# Side-chain replacements in a minibinder against a SLAP domain

The target was a SLAP domain-containing protein from Bacillaceae.

Target sequence: MHTLNYQTAWEKQISAKDKALVERKFEETILEEDTVQYTLIRKDRNYKNELLVLVLVHNTTDQDIMYKQKKLCLWHNDTLVAEHIFTLHNLTVKSNSSMPWTFIFPIGTYNLEEKIEIDHIFLRESIERKSEI

Starting binder sequence: MSEEEEIEELKEAMEEILEEFEQEGGFTSDDVENFLENFVRLSANEKQRKELEKFLEKLMDKFEERFEEKQ

Modelled complex:
């Protein structure tokens, strides 16, 4: 059974409004089999002017997903507007689960106008990276 | 609970999270900041986020100062 999971550290402290938004996005997503998908929830900028993208990471594979040297790309329609290689020691998305997570694109890795709405933005993993054992 | 009390609870939670990272060791400042940013983005409402971002900046300054002292 595919479940919606939260990081233990903030599970008790997530706001009711944000929890409802995440649940709504989870229920609206049509899950594809045996893959990793991303549903964008919102975007923002932080105090360092980095681009923050809150997504649901959907893992319908039979393996836990960890981020080690994984390249993620943001597309606005057909235009590449951000890319960054992520190594995240504190994120594991369990098999057959979805989890909200904010991916941070540092200054210099994105070119996206703040006015662009998220429904025209897509996050995808790049397959061009050389595999590591 | 008032908005000020809610913000203070969130700041205390951020401090506790930072202390846990320091006790466990083996995490970079980027790891810690990334996790705390994620906490702020899902735990705070829009108004609280601005104040907590300033608090996060202060926390990371202190954390990075301690990290440099160990070297």
């Amino acid at each position: 059974m595919h479940t919606l999971n939260y990081q233990t550290a903030w599970e008790k402290q997530i706001s009711a409004k944000d929890k409802a938004l995440v649940e709504r996005k989870f229920e609206e997503t049509i899950l594809e089999e045996d893959t990793v998908q991303y549903t964008l929830i919102r975007k923002d900028r932080n105090y360092k002017n980095e681009l923050l993208v809150l997504v649901l990471v959907h893992n319908t594979t039979d393996q836990d997903i960890m981020y080690k040297q994984k390249k993620l790309c943001l597309w606005h329609n057909d235009t590449l507007v951000a890319e960054h290689i992520f190594t995240l020691h504190n994120l594991t998305v369990k098999s057959n689960s979805s989890m909200p997570w904010t991916f941070i694109f540092p200054i210099g890795t994105y070119n996206l106008e703040e006015k662009i709405e998220i429904d025209h933005i897509f996050l995808r993993e790049s397959i061009e990276r050389k595999s590591e054992i | 609970m008032s908005e000020e009390e809610e913000i203070e609870e969130l700041k205390e939670a951020m401090e506790e999270i930072l202390e846990e990272f320091e006790q466990e060791g083996g995490f970079t400042s980027d790891d810690v900041e990334n996790f705390l940013e994620n906490f702020v983005r899902l735990s705070a409402n829009e108004k609280q986020r601005k104040e907590l971002e300033k608090f996060l900046e202060k926390l990371m300054d202190k954390f990075e100062e301690r990290f440099e002292e160990k070297q």

All structures and effects on binding described here were computed, not measured.

## Trial 1

Three replacements were made in the binder's second helix: N38→F, R41→K and L42→I. N38 had packed against target W10, W101 and T102 and hydrogen-bonded to the T102 backbone. R41 had formed a salt bridge with target D44, and L42 had rested on target W10, I14, L54 and P100.

Predicted binding was much weaker, with no reliable placement of the binder. Phenylalanine cannot make asparagine's side-chain hydrogen bond, but any of the three changes could have contributed.

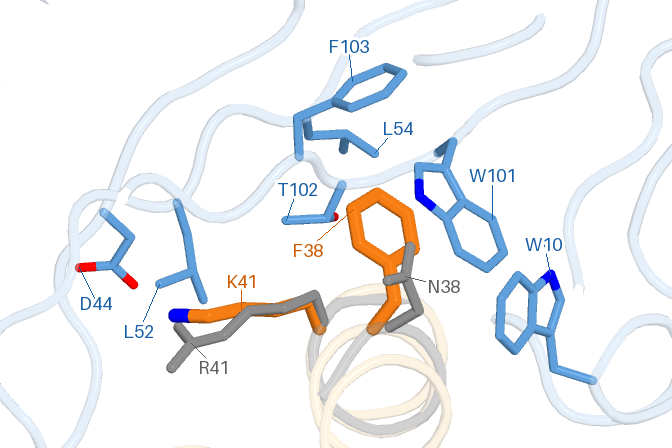
R41→K and N38→F overlaid on the earlier pose near target W10, D44 and T102, with old side chains gray, new ones orange and target residues blue. Throughout, dashed lines are the polar contacts of just the one model drawn; the discussion ignores those that don't recur across predictions.

## Trial 2

R41→V and S43→H changed the arginine paired with target D44 and a serine lying against target Q13.

The modelled interface deteriorated, and its geometry became uncertain. Valine cannot form a salt bridge, and histidine may have been too bulky.

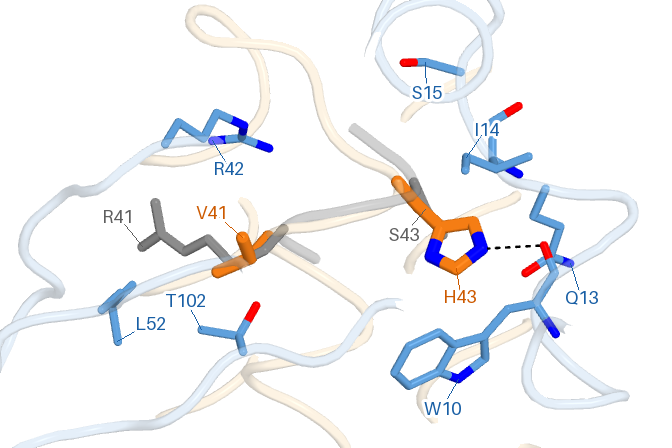
R41→V and S43→H near target Q13, R42 and L52.

## Trial 3

N38→D and R41→G altered the binder's contacts with target T102 and D44. They came with R49→K in the third helix, where arginine had paired with target D18.

Computed binding fell sharply, leaving no dependable pose. Plausibly, aspartate put a charge beside the target's tryptophans while glycine removed a salt bridge and loosened the helix.

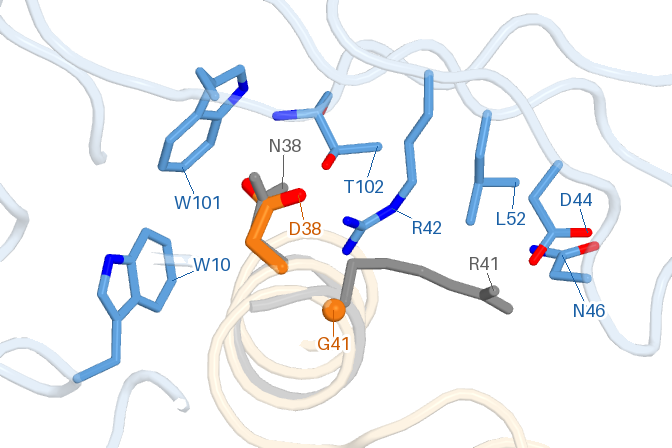
R41→G and N38→D overlaid on the earlier pose near target W10, D44 and T102.

## Trial 4

D31→G and E37→S replaced two acidic residues in the second helix. D31 had hydrogen-bonded to target H89 and, through its backbone, N90. E37 had hydrogen-bonded to target N46 and packed on I104.

The pair was predicted to be deleterious. No trustworthy complex emerged, perhaps because neither shorter residue could reach the former partners.

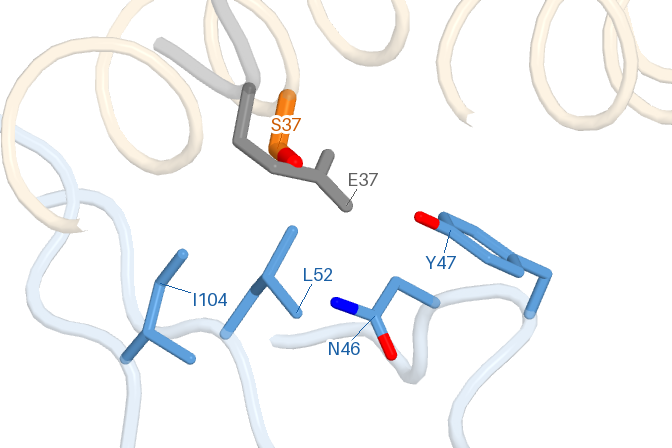
E37→S near target N46, L52 and I104.

## Trial 5

F35→I replaced a binder ring that had lain against target Q7, A9, W10 and N90.

The change was predicted to be neutral, so the starting design remained the current lead. Isoleucine touched target N90 and W101, suggesting that another hydrophobic shape could serve here.

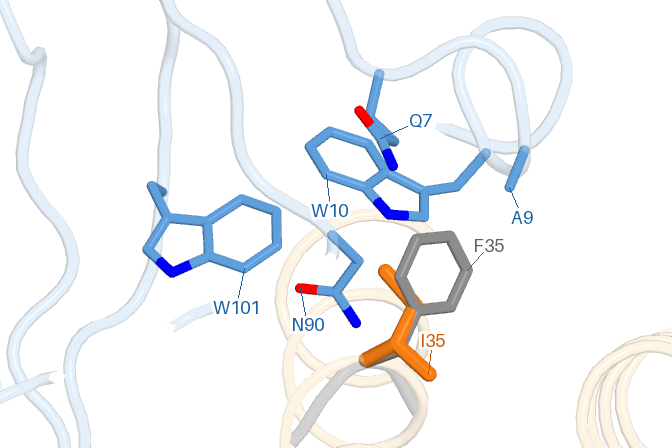
F35→I among target Q7, A9, W10, N90 and W101.

## Trial 6

N38→L and F39→Q changed two binder neighbors of target W10. N38 had also bonded to the target's T102 backbone, and F39 had touched its Q13.

Predicted binding was weaker, and the binder's position was unresolved. Losing a hydrogen bond, aromatic packing or both could explain this.

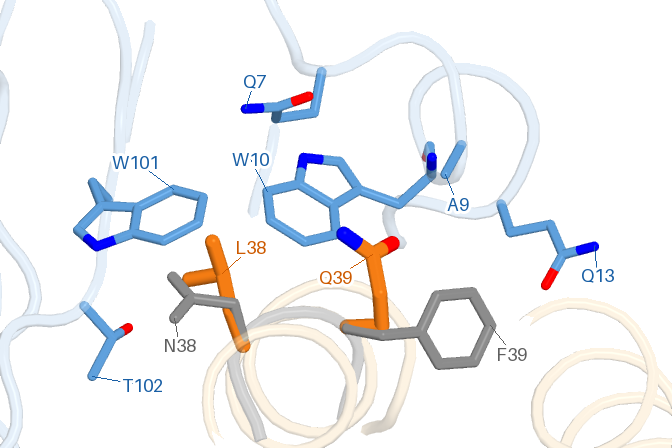
N38→L and F39→Q overlaid on the earlier pose near target W10, Q13 and T102.

## Trial 7

This trial combined E37→P, F39→Q and E53→F. E37 had contacted target N46 and I104, F39 target W10 and Q13, and E53, in the third helix, target N46 and Y47.

The combination was computed to be highly unfavorable and gave no credible pose. Proline within a binding helix was a likely disruptor, although it was not tested alone.

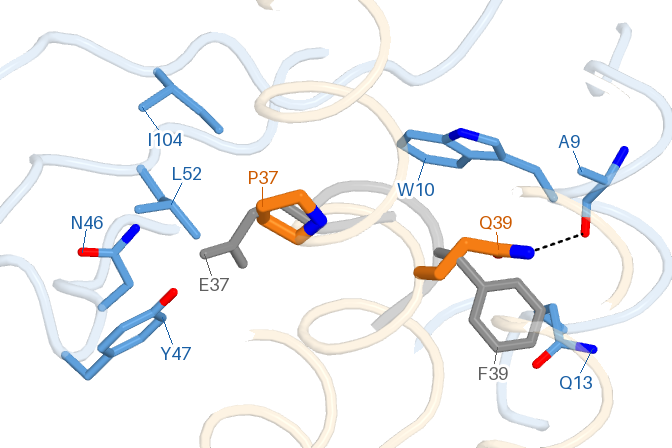
E37→P and F39→Q near target W10, Q13, N46 and I104.

## Trial 8

F27→Y added a hydroxyl to a binder loop residue with no persistent target contact.

Computed binding stayed about level, and the replacement was not kept. Tyrosine found no lasting partner either.

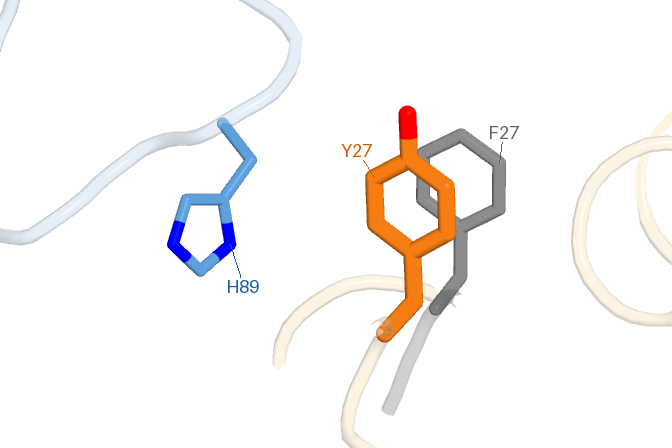
F27→Y near target H89.

## Trial 9

E33→D, N34→S and F35→Y changed consecutive residues of the second helix. E33 had hydrogen-bonded to target Y47 and paired with K48. N34 had only grazed the target, while F35 had covered its Q7, A9, W10 and N90.

The modelled interface improved, and this variant became the current lead. D33 kept the salt bridge but not the hydrogen bond, and S34 made little contact. Y35 retained the ring's packing, reached target W101 and hydrogen-bonded to Q7. That broader coverage may have helped, though the three effects were not separated.

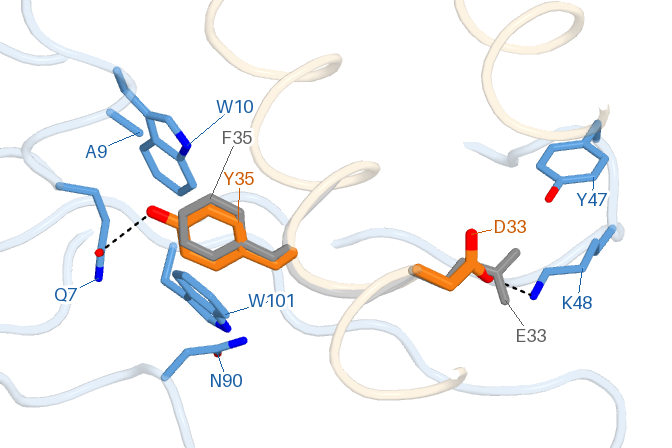
F35→Y and E33→D near target Q7, W10, K48 and W101.

## Trial 10

S43→T and E57→K changed binder residues resting on target Q13 and Y47, respectively.

Predicted binding was stronger, and both replacements entered the current lead. Each kept its partner, while binder F21 gained packing on target N90. These contacts did not clearly explain the gain.

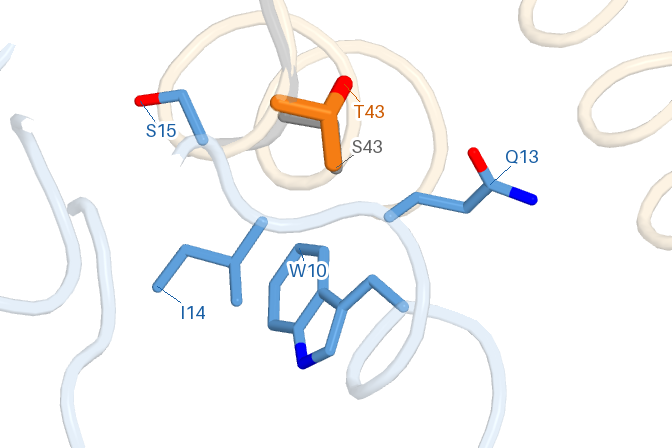
S43→T near target W10, Q13 and I14.

## Trial 11

The replacements were D33→L, E53→Q and K62→R. D33 had paired with target K48, E53 had packed on target Y47, and K62, in the third helix, had no stable contact.

Computed binding went down. L33 merely brushed the target, Q53 packed on target N46 and bonded to the Y47 backbone, and R62 remained unengaged. Binder I17, F21 and F27 lost their packing on target A9, N90 and H89, so a shift of the whole binder may have been responsible.

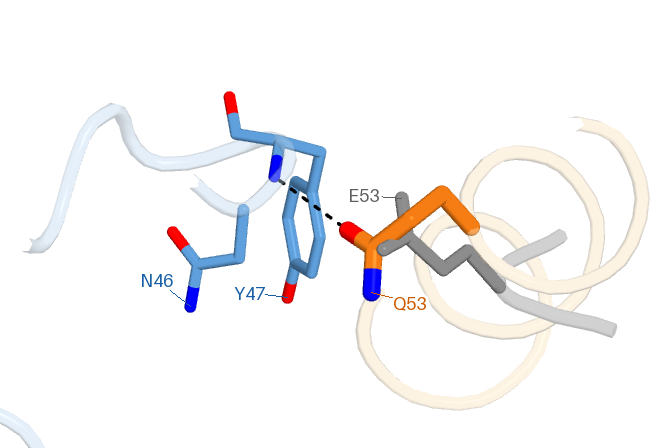
E53→Q beside target N46 and Y47.

## Trial 12

R41→L was made alone. The binder's arginine had paired with target D44, packed on L52 and made a backbone hydrogen bond to R42.

The replacement was computed to be unfavorable. Leucine kept the backbone bond and packed on target R42, L52 and T102, but the salt bridge vanished, as did binder L42's contact with target P100. Hydrophobic packing apparently could not substitute for arginine's reach and charge.

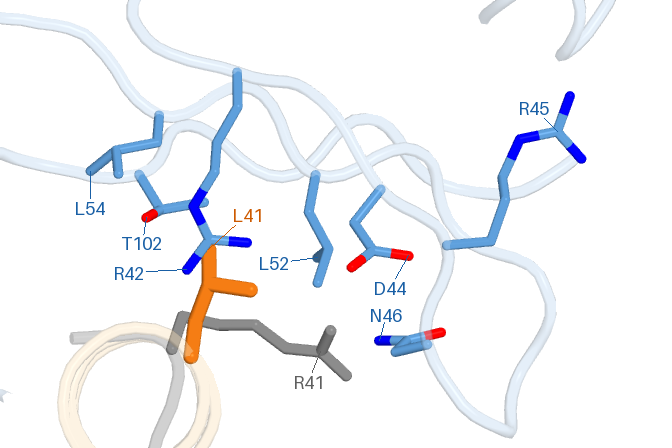
R41→L near target R42, D44, L52 and T102.

## Trial 13

E9→K, D33→K and N38→F were combined. E9, in the first helix, had scarcely reached target Q13. D33 had paired with target K48, and N38 had sat against target W10, W101 and T102.

The modelled interface deteriorated severely, with no convincing pose. K33 might have repelled target K48, and F38 might have crowded the tryptophans.

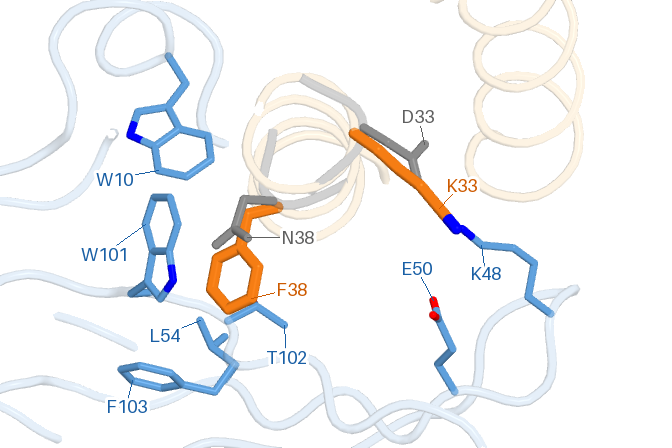
N38→F and D33→K overlaid on the earlier pose near target W10, K48 and W101.

## Trial 14

Y35→F removed the hydroxyl bonded to target Q7, and A44→I enlarged a binder loop residue that had just grazed target D18.

Predicted binding was far weaker. F35 still packed extensively, and I44 met target S15. Binder L42 and T43 lost contact with target P100 and Q13, while binder E46 approached the like-charged target D44. Since earlier designs had accommodated F35, the bulkier loop residue was the likelier cause, though this was not isolated.

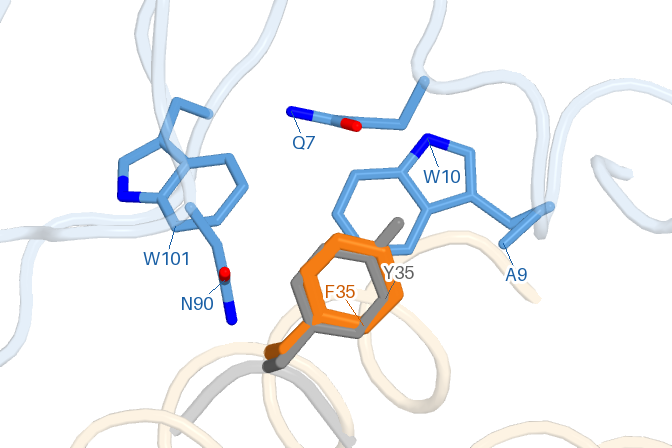
Y35→F among target Q7, A9, W10, N90 and W101.

## Trial 15

N38→S shortened the binder side chain that had packed on target W10, W101 and T102 and bonded to the T102 backbone.

This was predicted to be beneficial and was carried into the current lead. Serine kept the W10 contact and hydrogen-bonded to both the backbone and side chain of T102. Binder D31 engaged target L88, H89 and N90 more fully, although binder Y35 lost its bond to target Q7. A small, uncharged polar residue seemed to fit best, consistent with the setbacks in variants carrying F, L or D here.

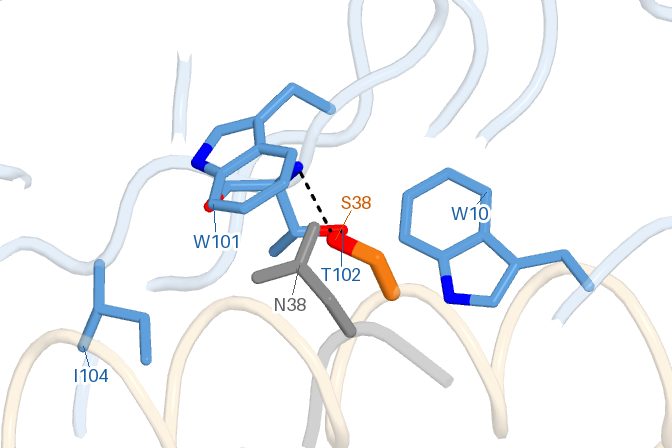
N38→S near target W10, W101 and T102.

## Trial 16

D30→E and D33→L were paired in the second helix. D30 had hardly touched target L88, whereas D33 had formed the salt bridge with target K48.

Computed binding went up, making this the current lead. The longer E30 hydrogen-bonded to target H84 and packed on L88, while L33 traded the salt bridge for packing on target I104. Leucine had made only glancing contacts in trial 11, so its value probably depended on the surrounding residues, or E30 supplied the gain.

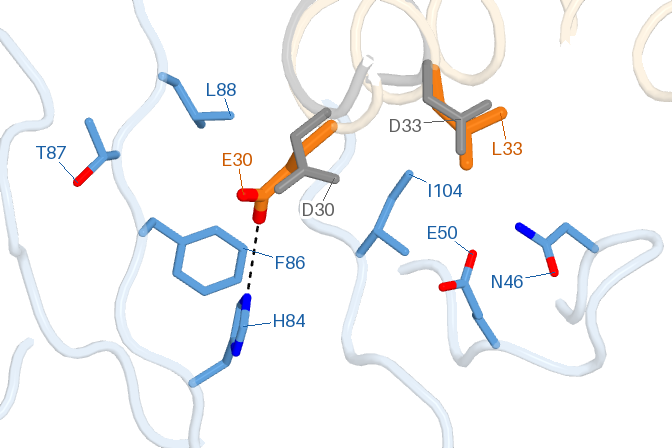
D33→L and D30→E near target H84, L88 and I104.

## Trial 17

E30→G, D31→V and E37→K replaced three acidic binder residues. E30 had hydrogen-bonded to target H84, D31 to target H89 and N90, and E37 to target N46.

Computed binding dropped steeply, and the binder could not be placed reliably. Removing several hydrogen-bond acceptors at once was the probable cause.

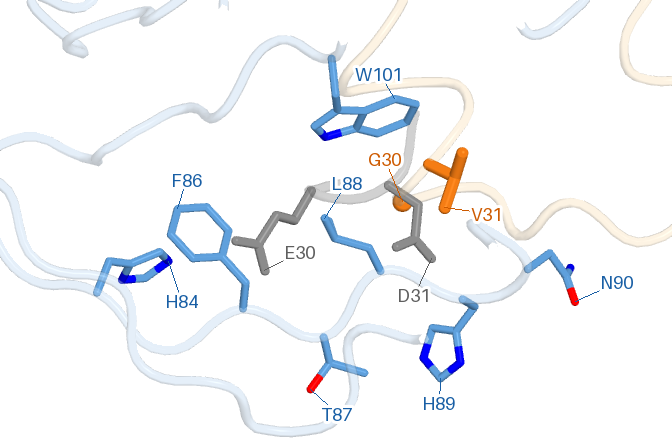
D31→V and E30→G near target H84, L88, H89 and N90.

## What the target wants from a binder

The best design came from trial 16. It had a confidently modelled interface and much stronger predicted binding than the start, and it carried D30→E, E33→L, N34→S, F35→Y, N38→S, S43→T and E57→K.

Final binder sequence: MSEEEEIEELKEAMEEILEEFEQEGGFTSEDVLSYLESFVRLTANEKQRKELEKFLKKLMDKFEERFEEKQ

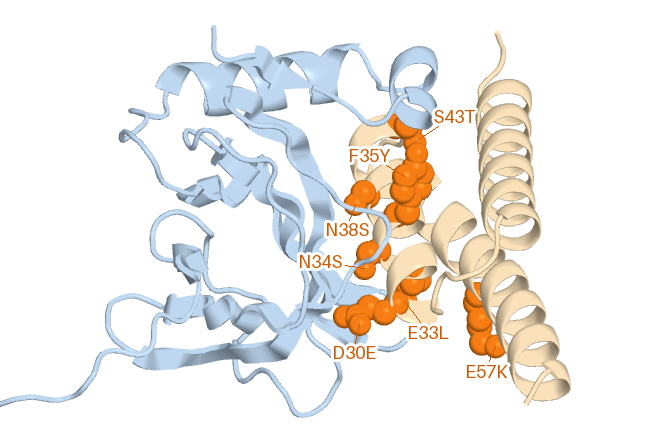
The final complex, with the target pale blue, the binder pale orange and side chains that differ from the start as orange spheres.

The predictions favored an interface carried by the binder's second helix. Its Y35, F39 and L42 covered target W10 with hydrophobic side chains. Single replacements gave the clearest evidence: serine at 38 for hydrogen bonding to target T102, arginine at 41 for pairing with target D44, and some freedom of shape at 35.

With less direct support, the predictions favored acidic residues at binder positions 30, 31 and 37, facing target H84, H89 and N46. Leucine at 33 could pack on target I104, so the salt bridge to target K48 was dispensable. In the third helix, binder R49 paired with target D18, while binder E53, L56, K57 and M60 surrounded target Y47.

The predictions argued against giving up arginine at binder position 41. On the evidence of combined replacements, they also disfavored bulk or charge at 38, glutamine at 39, a large side chain at 44, loss of the acidic hydrogen-bonding groups, and glycine or proline in the binding helix.